The target was an autophagy-related protein from Paramecium, or possibly a single domain of it.

Target sequence: MCDNLKISDNFIEKYPDRVPILLQISVRSRLQFQDGTKIKKYLMSKSDHFYHFLQIIRETLHIQQQESLYLFINNSGLVKAESQVDEVYNKFKSPDGFLRIQLTEYPSFGQ

Starting minibinder, 71 residues: MKSEEEVKREFRERFRKKFGGKSEILDMIPEPFGENEYIVDVRVRENGKEKYYLMDFTEDDISIIYVLRRR

The two are predicted to dock like this:
Amino acid sequence: MCDNLKISDNFIEKYPDRVPILLQISVRSRLQFQDGTKIKKYLMSKSDHFYHFLQIIRETLHIQQQESLYLFINNSGLVKAESQVDEVYNKFKSPDGFLRIQLTEYPSFGQ
Amino acid sequence: MKSEEEVKREFRERFRKKFGGKSEILDMIPEPFGENEYIVDVRVRENGKEKYYLMDFTEDDISIIYVLRRR
């Protein structure tokens, strides 16, 4: 009963150049969004790169440039800042249609 | 499955509970997104002004999806 790759045709027509991303701050991280939550959902342009996403995250969380931030996808490893959103999305999207990315200040792959 | 009218009715109820009387829904377009999840384009009136939100709507959650600007 799992048609995990099917986003409705209407959504695709309305947002043809965007992909949905779910950003989760790691449960082990001391970071949190201003409302105290650890999850935000975004639509990003397919042609964008993760260095822009990281910049937005730093602004949102008020994180200094000298502090390390890392994006991980499940147990697959680090997301490189120069990676294109569409390429990462198509390779690693979850069954529900979201690309799920973990954010942490620690450089480990712990899940 | 739920009709569009049922989805709209449920969304209005949950939106009112979560966002109170500070925002009035003027129009909404729910789009199915996977199983039992909708992405809802909603137009509201807040403080006398019209605003647009894109929201994720599931059985357990109603939340804003942030549409990031192109560079």

The site centred on a target strand running from Lys40 to Ser45, flanked by a hydrophobic patch around Ile7, Phe11 and Pro20 and another around Met44, Phe53 and Ile56. In the starting design, binder residues 65–68 lay along this strand, with Phe33 on the first patch and Leu68 on the second. All structures and binding outcomes described here were predicted, with no measured affinities behind them. In each round, a script made substitutions in the parent, the best design up to that point, and they were kept only if the prediction improved.

## Round 1

Glu31Gln/Ile39Leu left predicted binding about the same. These positions, on the binder's first and second strands, lost a hydrogen bond to target Asn10 and packing against target Phe11, respectively. Neither contact therefore appeared essential.

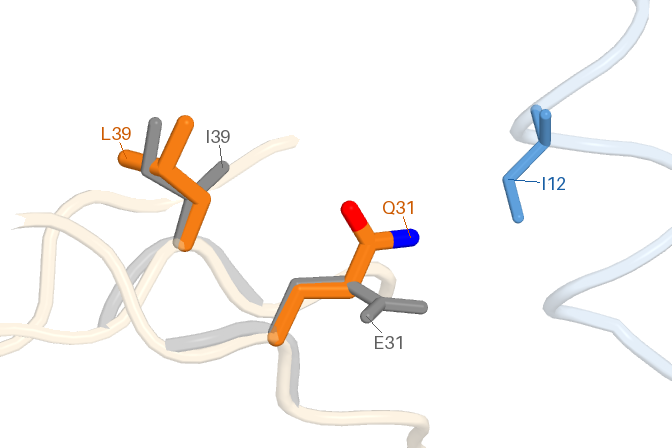
Glu31Gln/Ile39Leu near target Ile12, with the parent overlaid on the new pose, old side chains in gray, new ones in orange and the target in blue. Only one of the repeated predictions is pictured each time, with dashes for its possible hydrogen bonds; the description keeps to bonds found in a majority of the models.

## Round 2

Ile39Val/Val67Arg/Arg70Lys was predicted to impair binding, and the variant could not be placed reliably. The parent's loop residue Val67 had rested against target Arg18 and Leu43, so an arginine there may have met charge repulsion, although its effect was not isolated.

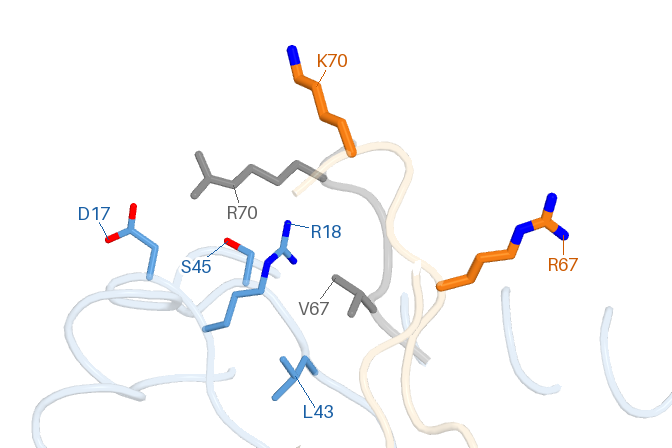
Val67Arg/Arg70Lys overlaid on the parent's pose, with target Asp17, Arg18, Leu43 and Ser45.

## Round 3

For Glu35Pro/Leu54Pro/Arg70Met, the predicted effect was roughly neutral. Pro54, on the binder's third strand, preserved leucine's contacts with target Tyr15 and Leu43. The loop residue Met70 gained packing against target Ser45 and Asp48, but the combination brought no evident benefit.

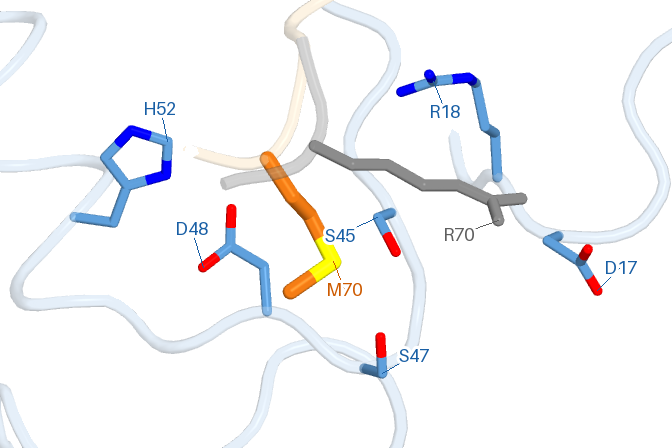
Arg70Met beside target Asp17, Arg18, Ser45 and Asp48.

## Round 4

Pro32Phe/Phe33Lys made little difference to predicted binding. Binder position 32 lost its backbone hydrogen bond to target Ser8. In the adjoining loop, lysine retained phenylalanine's contact with target Ile7 but not those with Pro20, Gly97 or Phe98. New packing elsewhere, including binder Ile65 against target Phe11, may have compensated.

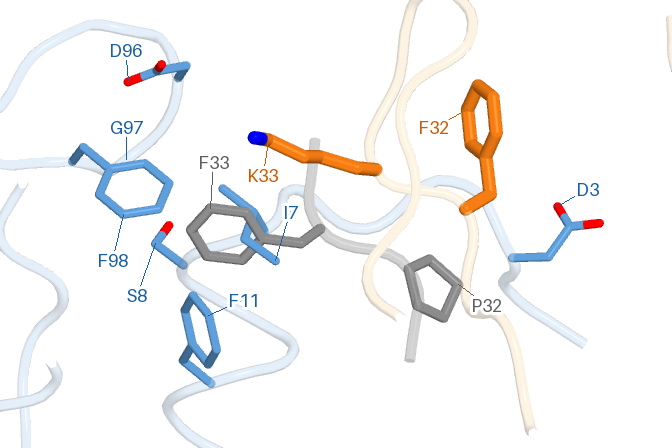
Pro32Phe/Phe33Lys with target Ile7, Ser8, Phe11 and Phe98.

## Round 5

The Ile65Asp/Tyr66Phe/Leu68Phe variant was less likely to bind, by the model, and gave no dependable pose. All three positions had lain along the target strand. A charge in place of Ile65, beside target Tyr42 and Leu43, or a bulkier ring in place of Leu68 could have disturbed that fit.

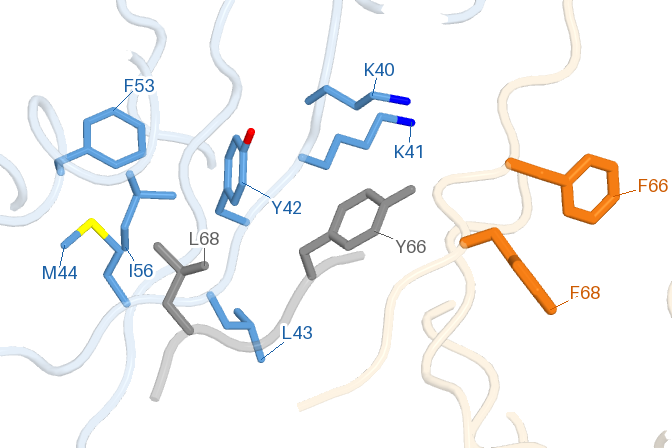
Tyr66Phe/Leu68Phe overlaid on the parent's pose, with target Lys40 to Met44, Phe53 and Ile56.

## Round 6

Pro32Val/Ile39Gln/Asp56His had a negative predicted effect. The binder's placement was uncertain, leaving only the parent's contacts as a guide. Histidine on the third strand removed the acidic partner of target Lys41, while glutamine put a polar group where isoleucine had met target Phe11. Either could have contributed.

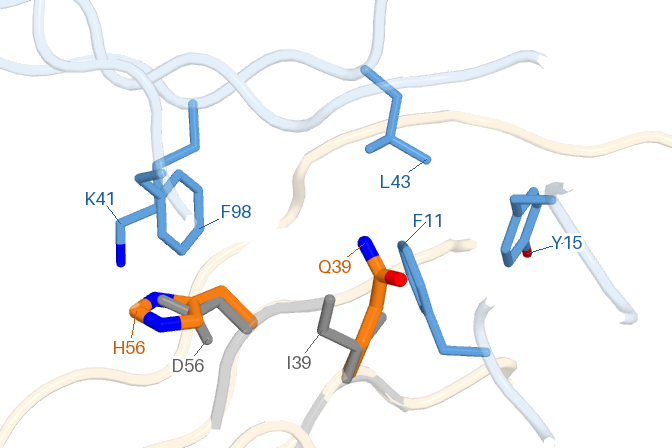
Ile39Gln/Asp56His overlaid on the parent's pose, with target Phe11, Tyr15 and Lys41.

## Round 7

Leu54Val/Arg69Pro was predicted to improve binding, and the variant became the parent. The shorter Val54 only grazed target Tyr15 and Leu43, while binder Asp41 gained a hydrogen bond to that tyrosine. Pro69, like the arginine before it, made only marginal contact, but it may have stiffened the loop next to binder Leu68.

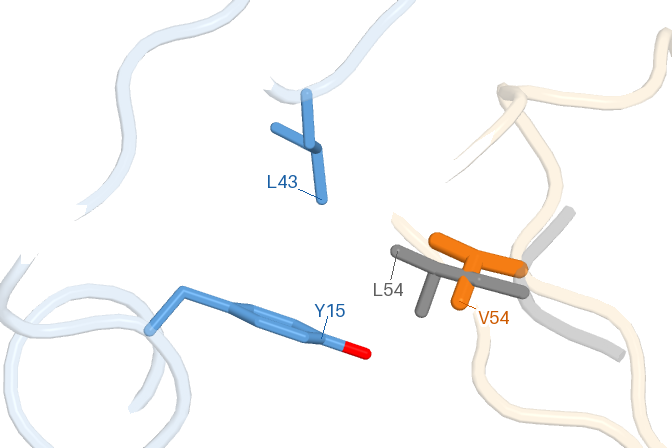
Leu54Val beside target Tyr15 and Leu43.

## Round 8

With Glu31Phe/Glu37Gln/Tyr52Gln, the design was predicted to bind more tightly and was carried forward. Phe31 exchanged a hydrogen bond to target Asn10 for broader packing across target Asn10, Phe11 and Lys14, and Gln37 removed a negative loop charge close to target Asp96. Together these plausibly outweighed the lost hydrogen bond from binder Tyr52 to target Tyr15.

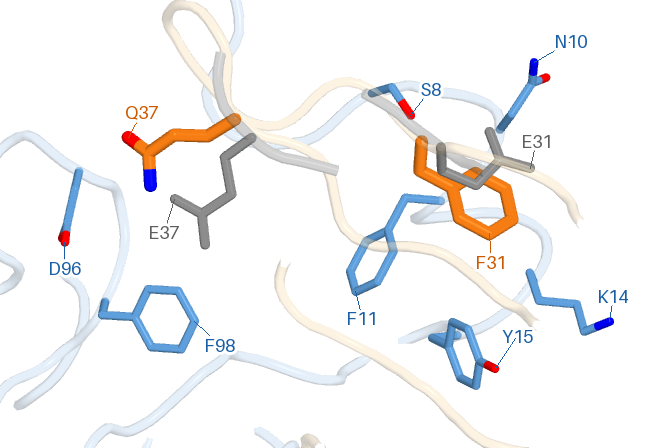
Glu31Phe/Glu37Gln with target Asn10, Phe11, Lys14 and Asp96.

## Round 9

Phe33Pro/Tyr66Pro was predicted to impair binding severely, and no reliable pose emerged. The backbone of binder Tyr66 had formed hydrogen bonds with target Lys41 and Leu43, a pairing that proline, lacking an amide hydrogen, cannot fully reproduce. The ring that had covered target Ile7 and Pro20 was also removed.

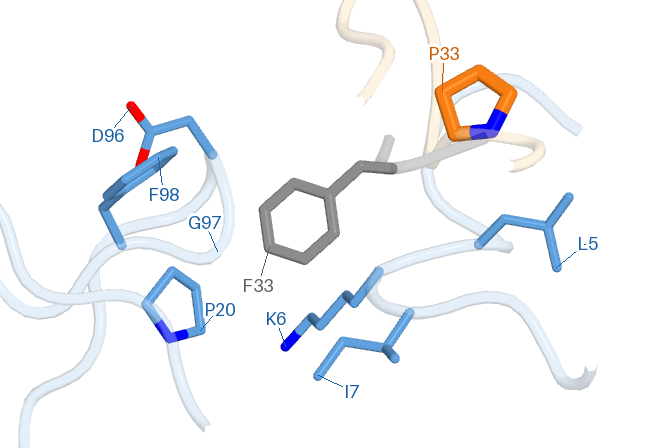
Phe33Pro overlaid on the parent's pose, with target Ile7, Pro20 and Gly97.

## Round 10

Ser23Ile/Tyr66Pro made the design far less likely to bind, by the model, and left its placement unresolved. Because the binder's loop residue Ser23 had no persistent target contact, the likelier cause was Pro66, through loss of backbone pairing and of tyrosine's packing against target Lys40 and Tyr42.

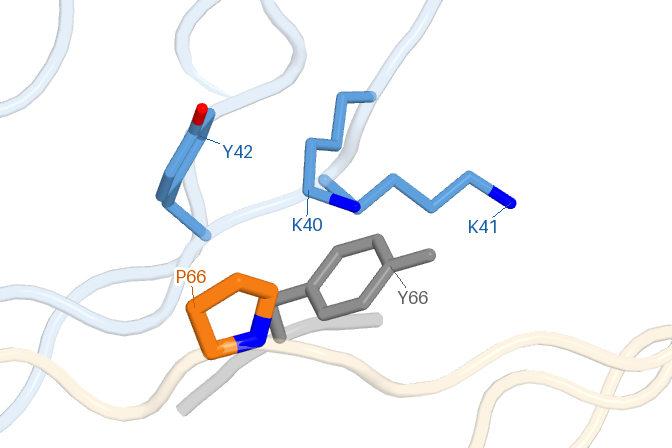
Tyr66Pro beside target Lys40, Lys41 and Tyr42.

## Round 11

The predicted effect of Glu35Phe/Val67Gln/Leu68Phe was strongly negative, with no trustworthy pose. Glutamine replaced a nonpolar contact with target Leu43, and phenylalanine may have crowded leucine's place among target Tyr42, Met44, Phe53 and Ile56. Leu68Phe had also featured in round 5, but in neither case alone.

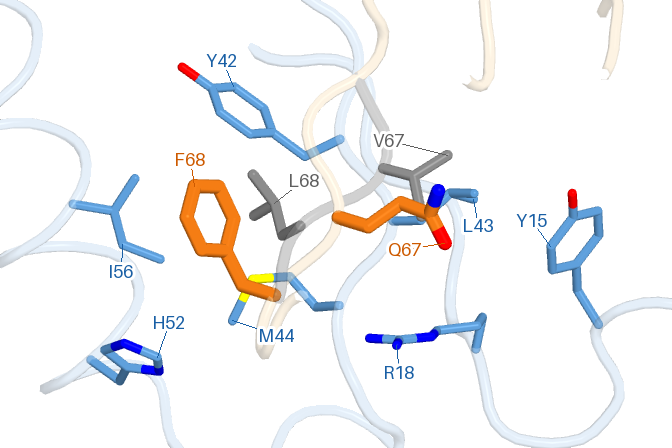
Val67Gln/Leu68Phe with target Tyr42, Leu43, Met44 and Ile56.

## Round 12

The Pro32Phe/Phe33Glu/Ser63Val variant was predicted to bind much more weakly and could not be positioned with confidence. Glu33 would bring an acid to a hydrophobic patch near target Asp96, which might explain the contrast with lysine in round 4. On the binder's fourth strand, Val63 also lacked the hydroxyl that had bonded to target Lys41.

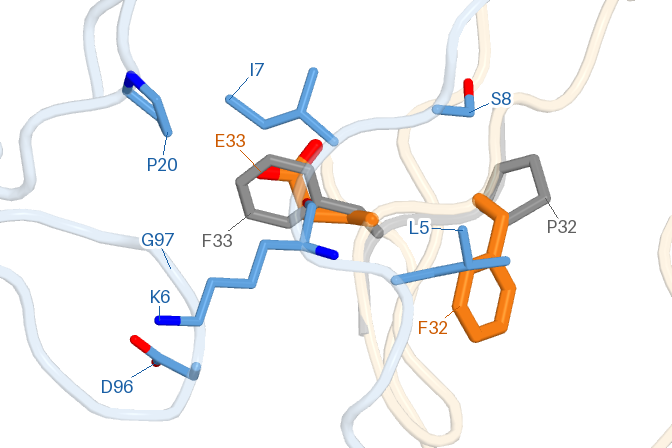
Pro32Phe/Phe33Glu overlaid on the parent's pose, with target Ile7, Ser8, Pro20 and Asp96.

## Round 13

Phe31Met/Leu68Thr had a positive predicted effect, and both substitutions were retained. Met31 kept the packing against target Asn10 and Phe11, though not Lys14. Thr68 no longer reached target Phe53, but it preserved the backbone pairing and added hydrogen bonds to target Arg18 and the Leu43 backbone, possibly offsetting its smaller nonpolar surface.

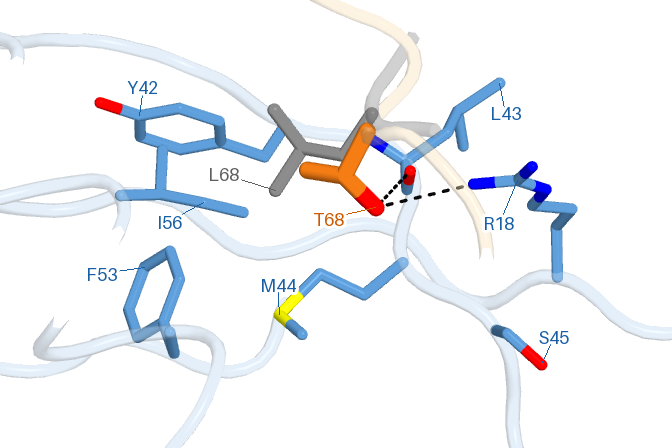
Leu68Thr with target Arg18, Leu43, Met44, Phe53 and Ile56.

## Round 14

Phe33Trp/Ile64Asp/Arg70Asp was predicted to impair binding greatly. The local contacts did not explain this well: Trp33 still covered the hydrophobic patch, and position 70 traded a salt bridge with target Asp17 for one with Arg18. Losses elsewhere may have mattered, including the bonds from binder Asp61 and Tyr66 to target Lys41 and Lys40, respectively.

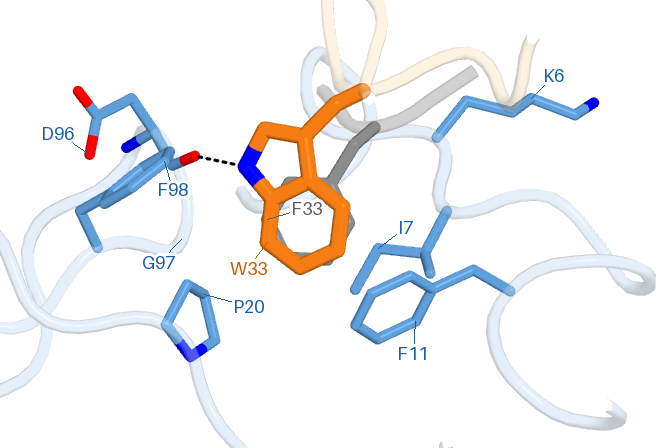
Phe33Trp among target Ile7, Phe11, Pro20, Asp96 and Phe98.

## Round 15

With Phe33Asp/Val67Trp/Arg71Thr, binding was much less likely, by the model. Asp33 abandoned the hydrophobic patch that phenylalanine had occupied, and binder Pro32 lost its backbone pairing with target Ser8. Although Trp67 added packing against target Tyr15 and Arg18, the result again suggested that an acid was poorly suited to position 33.

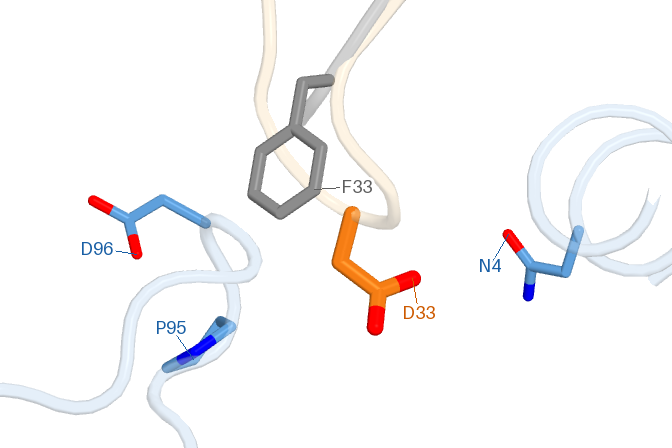
Phe33Asp with the parent overlaid on the new pose, near target Asn4, Pro95 and Asp96.

## Round 16

The Asp56Glu/Val67Ile/Thr68Leu variant was predicted to bind more tightly and replaced the parent. The longer Glu56 kept the salt bridge to target Lys41 while reaching Phe98, and Ile67 stayed against target Leu43. Leu68 gave up threonine's side-chain hydrogen bonds and regained target Phe53. Since both directions of this exchange accompanied predicted gains, neither residue was shown to be superior.

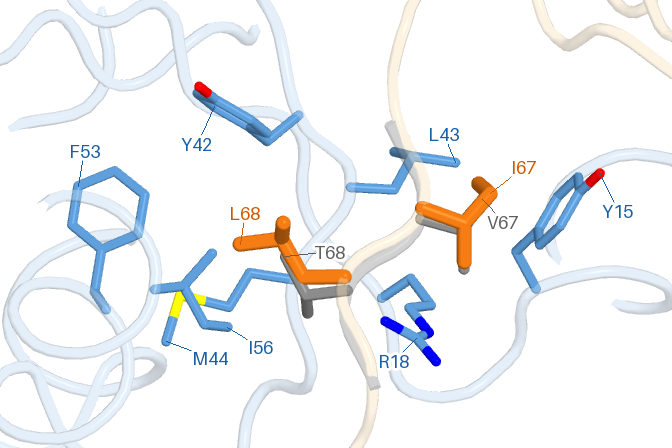
Val67Ile/Thr68Leu with target Arg18, Leu43, Met44, Phe53 and Ile56.

## Round 17

For Pro32Tyr/Tyr66Gln/Leu68Met, the predicted effect was large and negative. Backbone pairing survived at all three positions, and Met68 touched the same residues as leucine. Gln66 lost tyrosine's packing against target Lys40, and binder Ile67 lost contact with target Leu43. Side-chain fit along the strand may thus have mattered, although these modest changes only partly explained the decline.

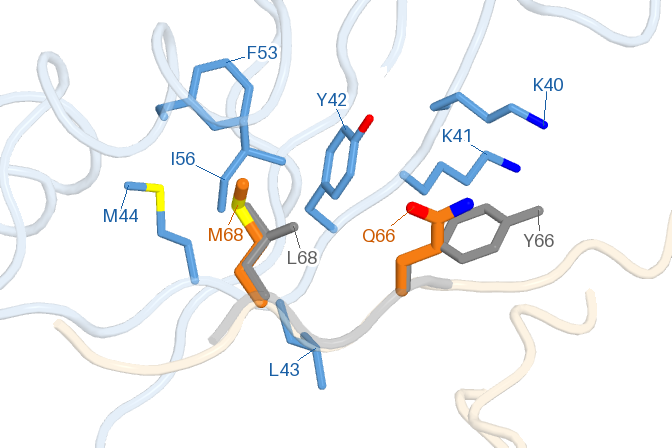
Tyr66Gln/Leu68Met along target Lys40 to Met44, with Phe53 and Ile56.

## Round 18

Met31Val/Glu56Asp/Tyr66Phe was predicted to weaken binding sharply. The binder shifted, and Phe66 moved onto target Ile7, Phe11 and Pro20. The shorter Val31 lost methionine's packing, Asp56 no longer engaged target Lys41, and pairing with target Ser8 disappeared. Earlier parents had carried Asp56, so that reversion alone was an unlikely explanation.

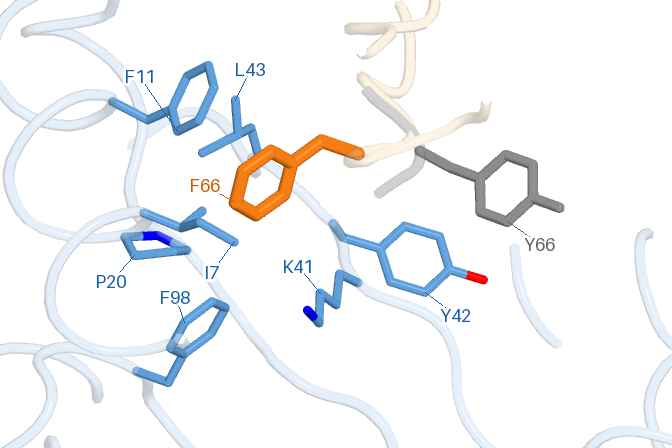
Tyr66Phe with target Ile7, Phe11, Pro20, Tyr42 and Phe98.

## Round 19

Met31Ser/Gly34Trp/Asp61Trp left the design far less likely to bind, by the model. In a shifted pose, Ser31 lost the packing against target Asn10, Phe11 and Tyr15, and Trp61 forfeited the salt bridge to target Lys41. The loop residue Gly34 had paired with the backbone of target Lys6, whereas tryptophan lay against target Pro95 and Asp96, perhaps displacing the loop.

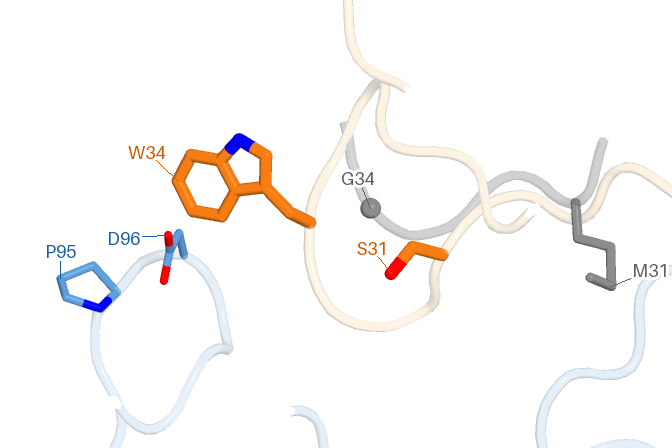
Met31Ser/Gly34Trp with the parent overlaid on the new pose, near target Pro95 and Asp96.

## The resulting design

The best design came from round 16 and differed from the start by Glu31Met/Glu37Gln/Tyr52Gln/Leu54Val/Asp56Glu/Val67Ile/Arg69Pro. By the model, it was far more likely to bind than the starting design, and its interface was predicted with confidence.

Final sequence: MKSEEEVKREFRERFRKKFGGKSEILDMIPMPFGENQYIVDVRVRENGKEKQYVMEFTEDDISIIYILPRR

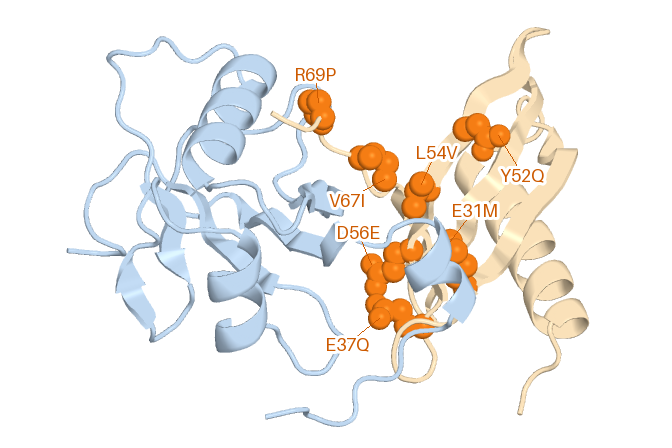
The final complex, with the target in pale blue, the binder in pale orange and side chains that differ from the start as orange spheres.

Overall, the predictions favored a binder segment at positions 65–68 that paired its backbone with target Lys41 and Leu43. The preferred side chains were isoleucine at 65, tyrosine at 66, valine or isoleucine at 67, and leucine or threonine at 68, followed by proline. At a second anchor, they favored methionine or phenylalanine at binder position 31 against target Asn10 and Phe11, Phe33 on the adjacent hydrophobic patch, and binder Pro32 and Gly34 paired with target Ser8 and Lys6. Around these anchors, the best design offered acids at 41, 56 and 61 to target Lys14 and Lys41, a hydroxyl at 63 to the latter, and a neutral residue at 37 near target Asp96.

The predictions disfavored proline at binder position 66 most clearly. Other replacements of Tyr66, acids at 33 or 65, small residues at 31, polar or very bulky residues at 67, and phenylalanine at 68 also appeared best avoided, although each was examined only alongside other substitutions.